The target was the pectinesterase inhibitor domain-containing protein of Asparagus officinalis.

Target sequence: MKAFPSLVVALLFLNLLSADATLEETCKQLAAHTGVHFDVNFCITTLQVVPGSNEADAIGLTSIIANLANANITHNLAKVKELLNSKNVSAESKKALDVCEEVYDLGIEDIKETIEALESRNFFTVKSRLSALLFNVFTCRDAWAESKLKSLMPKEEDDAYKISDLAVSIGASLPDHQ

Starting binder: MKRPRRWVEPLPNGNWALVAEDPDGNRYTVETDDFKLIRRVERKPISASELLELMETAKSPEEKVAFLRELAR

Predicted complex (target, then binder):
Amino acid sequence: MKAFPSLVVALLFLNLLSADATLEETCKQLAAHTGVHFDVNFCITTLQVVPGSNEADAIGLTSIIANLANANITHNLAKVKELLNSKNVSAESKKALDVCEEVYDLGIEDIKETIEALESRNFFTVKSRLSALLFNVFTCRDAWAESKLKSLMPKEEDDAYKISDLAVSIGASLPDHQ
Amino acid sequence: MKRPRRWVEPLPNGNWALVAEDPDGNRYTVETDDFKLIRRVERKPISASELLELMETAKSPEEKVAFLRELAR
């Protein structure tokens, strides 16, 4: 080991390199800027299972959450289609499920457009498409209430809301300039 | 069948717009510089059809701001 000043410089350099790196600090920074309630624990636990999330910048995190949203909405759409084909589901519930099928299809397109816009660095489109995804998720949930029914998919709808809201929050951190 | 749509989008001037789009692709907007207000509105469930109806009746800037504040409550 060389002189004491070299060790101190190395420790300071390591601290500077780690200051922006942790997913926990990123999720806390998102919470500070969103202006609404933000579930920091959901942000950490959802993103940390994806390899590379700890090293991702805002563009990378938006790509990660967009792909997680795609997987979630695709799963929910398959569940909707299963229920639509079930003989044990009432005609009234199938009317709500028809709305959910339509808006989950639109949501998948919103996510595809988000990913394409990220690749072209069109962050205005990213923000608008993620917002559209969130509203599509709301539309499925609200279809049950409009019919005065309890949802057949309350867990799936809550998960879609949480993921879509996280995606909007991350996307809002992207630069305003093209 | 085409469904009315809504979303929030940033604008080049630094403001945000709440957008409603009817099935024919006509767009109606309400603009604000208040990021926290637009985020609260973004999290409020309201049907795109209700939003279109309300946006068509709010004709002045003051009515549009009042509309956003009611949505955010």

Every structure and outcome here was computed, and none was measured.

Trial 1 put p.Trp7Arg/p.Glu42Lys/p.Arg43Pro into the binder, which came out far behind in the prediction. On the first strand, Trp7 had covered the target's Ser131, Ala132 and Phe135. On the first helix, Glu42 had hydrogen-bonded to target Ser131, and Arg43 had paired with target Asp165. The variant could not be placed reliably. Lost aromatic packing, a reversed charge and a helix-breaking proline were all plausible causes.

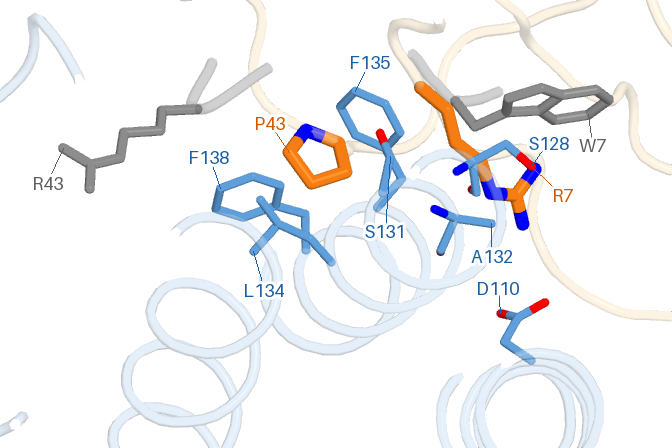
Binder p.Arg43Pro and p.Trp7Arg, overlaid on the earlier pose near target Ser131, Ala132 and Phe135, with old side chains gray, new ones orange and target residues blue. In every panel, a dashed line is a polar contact in that particular model; the text follows the consensus of the predictions, so the two can differ.

Trial 2, p.Pro10Trp/p.Leu11Trp/p.Glu42Trp, ranked far lower, with no dependable binding geometry. The binder's Pro10 had rested against target Phe124 and Lys127, while its Leu11 only grazed Phe124. The tryptophans may have been too bulky, and the one at position 42 also removed the carboxylate that bonded to target Ser131.

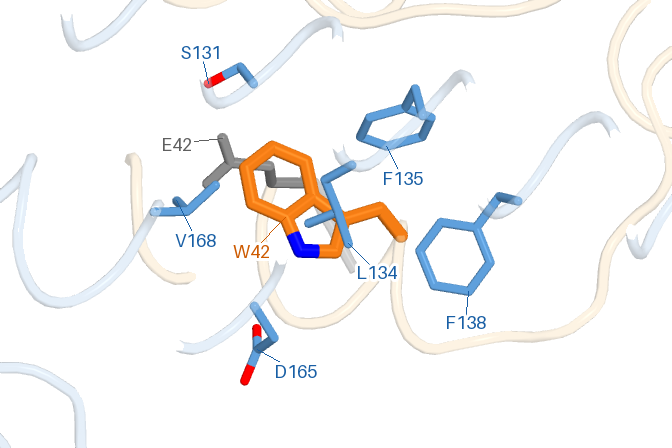
Binder p.Glu42Trp beside target Ser131, Leu134 and Phe135.

In trial 3, p.Phe35His/p.Arg43Met was strongly disfavored by the calculation, which found no convincing pose. In the binder's first helix, histidine offered a more polar ring than the phenylalanine that had met target Ala172, and methionine could not form a salt bridge with target Asp165. Either change might have been responsible.

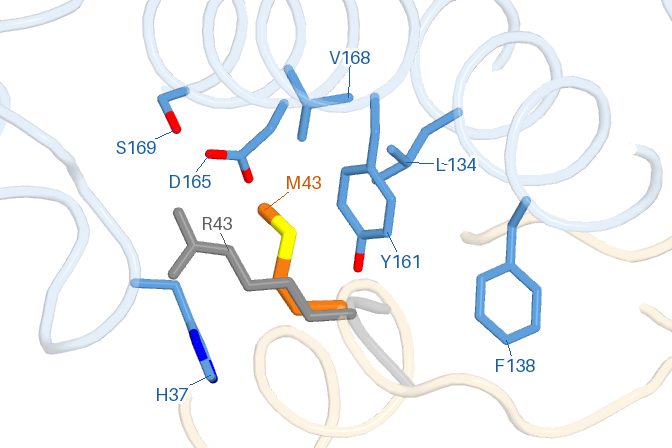
Binder p.Arg43Met near target His37, Tyr161 and Asp165.

Trial 4, p.Phe35Tyr/p.Lys36Ala, came out ahead in the prediction and became the working design. The binder's ring at position 35 now lay against target Thr34 instead of Ala172, and Ala36 only brushed target Gly35, where lysine had packed. Binder Glu42 and Arg43 lost packing against target Phe135 and Val36, respectively. Keeping a large ring while trimming its neighbor may have suited this edge of the site, but the contacts did not clearly explain the gain.

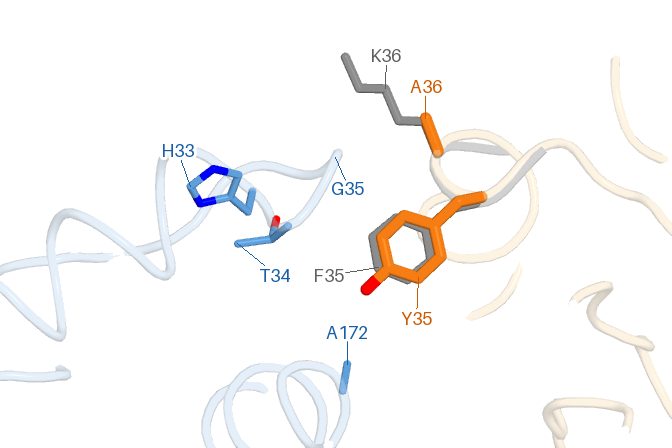
Binder p.Phe35Tyr and p.Lys36Ala with target Thr34, Gly35 and Ala172.

With p.Pro4Val/p.Arg43Phe in trial 5, the modelled interaction got weaker. Binder position 4, in a loop, made no lasting contact either way. Phe43 leaned on target Tyr161 but gave up arginine's bonds to target Asp165 and Ser169. Although binder Arg39 picked up a salt bridge to Asp165, the result suggested that a ring was a poor exchange for polar bonds at position 43.

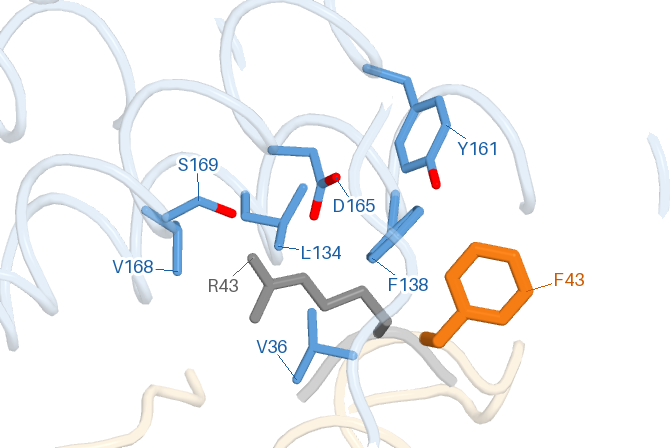
Binder p.Arg43Phe among target Tyr161, Asp165 and Ser169.

Trial 6, p.Val8Ala/p.Arg43Gln/p.Lys44Thr, ranked higher and was carried forward. The binder's Gln43 hydrogen-bonded to target Asp165 and the backbone of target His37, as suits an amide that can both donate and accept. Binder Ala8 kept the main-chain bond to target Ser131, and Thr44, like the lysine before it, skimmed target Phe138.

Elsewhere, binder Arg6 gained bonds to target Thr139 and Asp142, and binder Leu18 met target Phe135. Binder Arg3 lost its packing against target Glu102, and binder Arg5 its salt bridge to target Asp110. No single substitution could claim the credit.

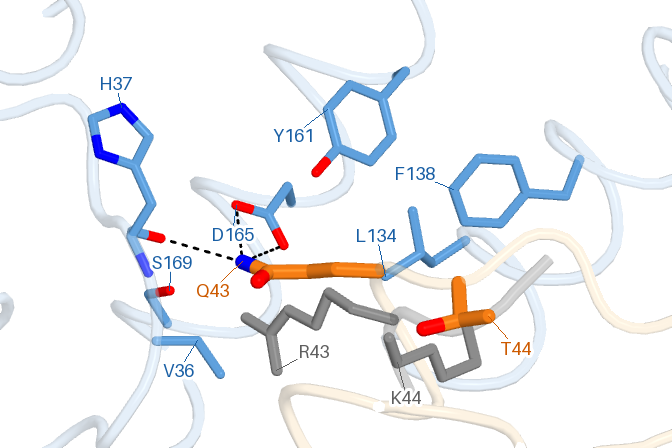
Binder p.Arg43Gln and p.Lys44Thr near target His37, Phe138 and Asp165.

Trial 7, p.Arg5Trp/p.Pro10Asn/p.Tyr35Asn, fell far behind in the prediction, and its placement was uncertain. The binder's Tyr35 had by then settled against target Ala172, and its Pro10 still lay on target Phe124 and Lys127. Putting polar asparagines at both spots may have outweighed any relief from removing binder Arg5, which sat near the like charge of target Arg129.

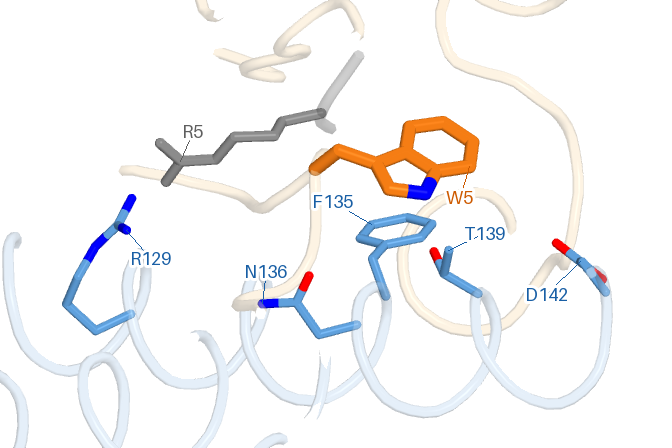
Binder p.Arg5Trp, overlaid on the earlier pose near target Arg129 and Phe135.

The calculation heavily disfavored trial 8, p.Ala8Arg/p.Arg39His, and gave no trustworthy complex. The binder's Arg39 had stretched along target Val36 and Val168 while bonding to target Asp165 and Ser169. Histidine, shorter and mostly neutral, probably could not do both jobs. Arginine at binder position 8 may also have crowded the backbone bond to target Ser131.

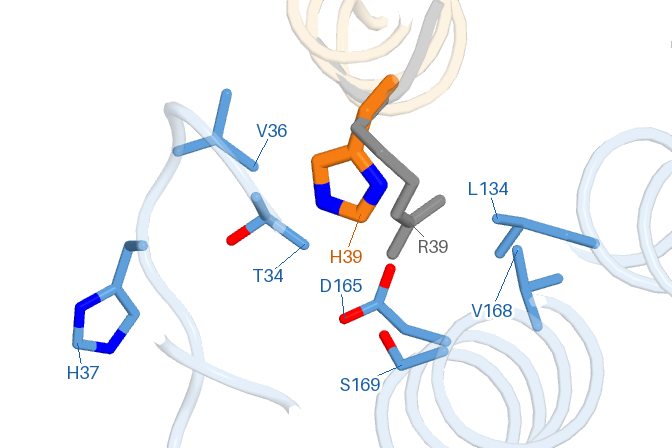
Binder p.Arg39His, overlaid on the earlier pose near target Val36, Asp165, Val168 and Ser169.

Trial 9, p.Arg5Glu/p.Leu18Met/p.Arg39Gln, ranked much lower, without a credible docking position. Binder Glu5 might have complemented target Arg129, but glutamine at 39 could not keep the salt bridge to target Asp165, and methionine replaced the second-strand leucine touching target Phe135. Suspicion again fell on losing Arg39, though that change was never isolated.

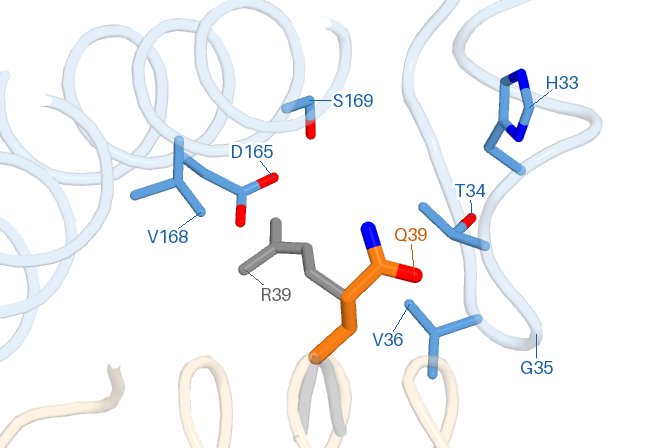
Binder p.Arg39Gln, overlaid on the earlier pose near target Val36, Asp165 and Ser169.

In trial 10, p.Arg6Leu/p.Thr44Ser left the modelled interaction essentially unchanged, and the working design stayed. Binder Leu6 kept the contact with target Phe135 while dropping arginine's bonds to target Thr139 and Asp142. Binder Ser44 still skimmed target Phe138. At position 6, nonpolar contact apparently mattered more than charge.

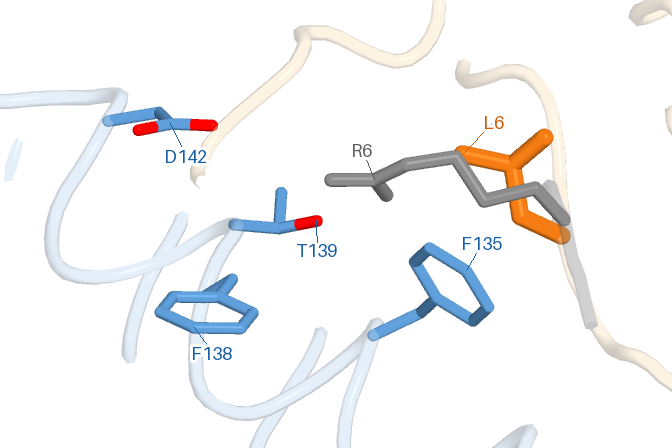
Binder p.Arg6Leu beside target Phe135, Thr139 and Asp142.

Trial 11, p.Pro10Glu/p.Trp16Tyr/p.Gln43Asn, made the modelled interaction much weaker. Binder Glu10 gained a salt bridge to target Lys127 but sat near the like charge of target Asp176. On the binder's second strand, Tyr16 lost tryptophan's contact with Lys127. The shorter Asn43 bonded to target Tyr161 and Asp165 but no longer to the His37 backbone. Binder Pro12 also left target Phe124, and binder Arg6 lost its bonds to target Thr139 and Asp142. The new salt bridge evidently did not make up for the rest.

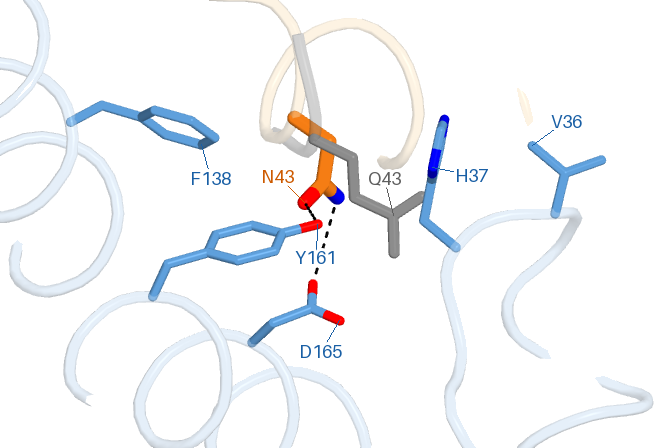
Binder p.Gln43Asn near target His37, Tyr161 and Asp165.

Trial 12, p.Arg6Glu/p.Trp7Val/p.Leu11Tyr, came out far behind in the prediction, with no well-defined pose. Binder Glu6 would have brought negative charge toward target Asp142, and Val7 offered much less surface than tryptophan to target Ser131 and Ala132. Either seemed a likelier cause than binder position 11, at the fringe of target Phe124.

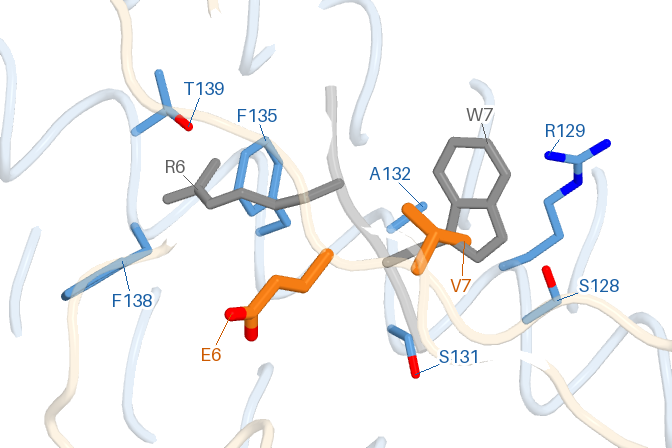
Binder p.Arg6Glu and p.Trp7Val near target Ser131, Ala132, Phe135 and Thr139.

Trial 13, p.Arg3Gln/p.Ser49Lys, was favored by the calculation and became the working design. In the binder's opening loop, Gln3 gave up the salt bridge to target Glu102 but nestled against target Val99, Glu102 and Val103, adding a backbone hydrogen bond with Glu102. On the binder's second helix, Lys49 came just within reach of target Glu146, where serine had made no stable contact. Closer packing, charge attraction or both may have helped.

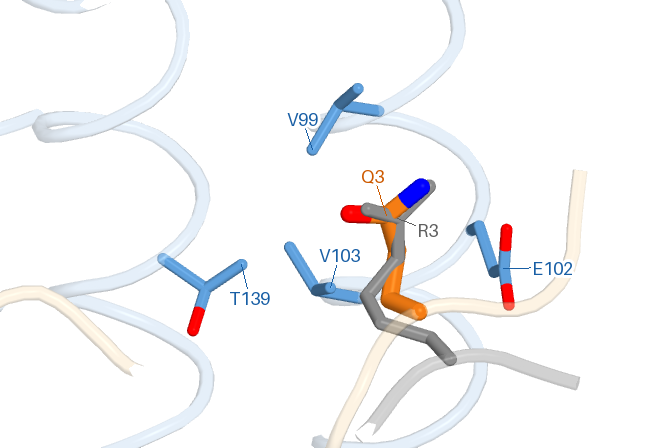
Binder p.Arg3Gln with target Val99, Glu102 and Val103.

Trial 14, p.Pro4Ile/p.Arg27Thr, ranked about level and was not kept. Binder Ile4 just grazed target Thr139, where proline had made no lasting contact, and binder position 27, on the third strand, stayed clear of the target. Neither seemed to contribute much.

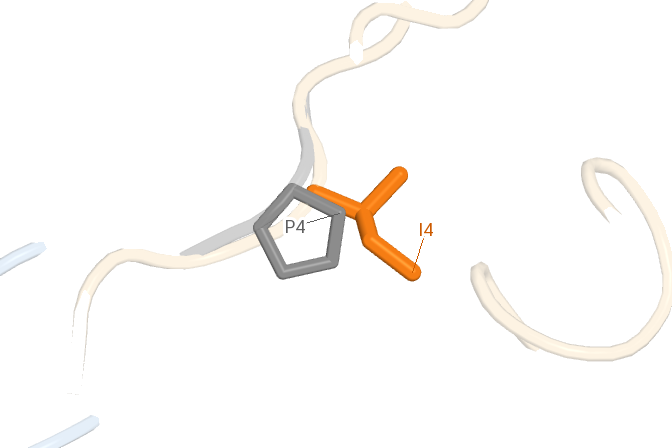
Binder p.Pro4Ile, with no target residue close enough to be drawn.

Trial 15, p.Lys2Asp/p.Arg6Met/p.Ala36His, ranked far lower and could not be positioned with confidence. Binder Met6 could not reproduce arginine's side-chain bonds, but leucine had been tolerated there. That pointed tentatively to binder Asp2, which could repel target Glu102, or binder His36, which could crowd target Gly35 and Val36.

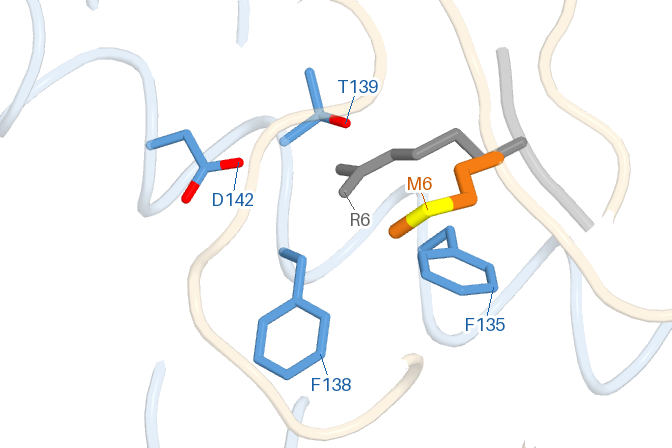
Binder p.Arg6Met, overlaid on the earlier pose near target Phe135, Thr139 and Asp142.

The best design overall came from trial 13 and carried p.Arg3Gln/p.Val8Ala/p.Phe35Tyr/p.Lys36Ala/p.Arg43Gln/p.Lys44Thr/p.Ser49Lys. It ranked far above the start, with a confidently predicted interface.

Final binder: MKQPRRWAEPLPNGNWALVAEDPDGNRYTVETDDYALIRRVEQTPISAKELLELMETAKSPEEKVAFLRELAR

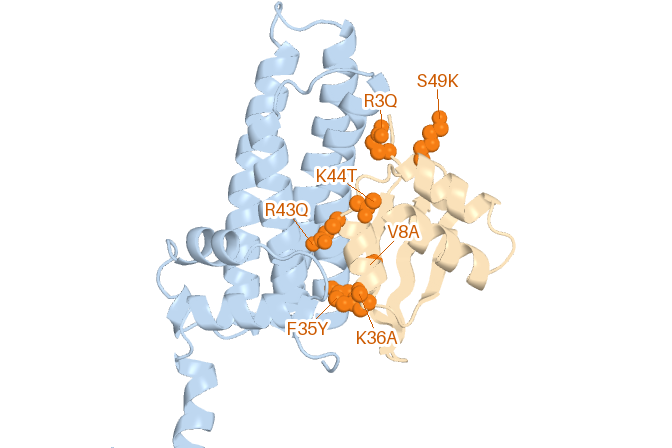
The whole final complex, with the target pale blue, the binder pale orange and side chains that differ from the start as orange spheres.

So what did this target want? Substitutions always came in groups, so each preference remained an inference. Along the target helix from Phe124 to Phe135, the predictions favored nonpolar cover from the binder's Trp7, Pro10, Pro12, Trp16 and Leu18. They also favored keeping the hydrogen bonds to target Ser131 from binder Glu42 and the backbone of a small residue at position 8. Binder position 6 accepted arginine or leucine against target Phe135.

Around target Asp165, the predictions favored the binder's long, charged Arg39, with a glutamine at 43 that could also reach the target's His37 backbone. Nearby, they favored tyrosine at binder position 35 and alanine at 36. At the margins, binder Gln3 against target Val99 to Val103 was favored together with Lys49 near target Glu146.

The calculation disfavored combinations that replaced the binder's Trp7, Pro10, Arg39 or Glu42, put smaller polar residues at 35, or added bulk at 8. It likewise disfavored those that put proline, a hydrophobic side chain or the shorter asparagine at 43, or brought acidic binder residues toward the target's Glu102, Asp142 or Asp176.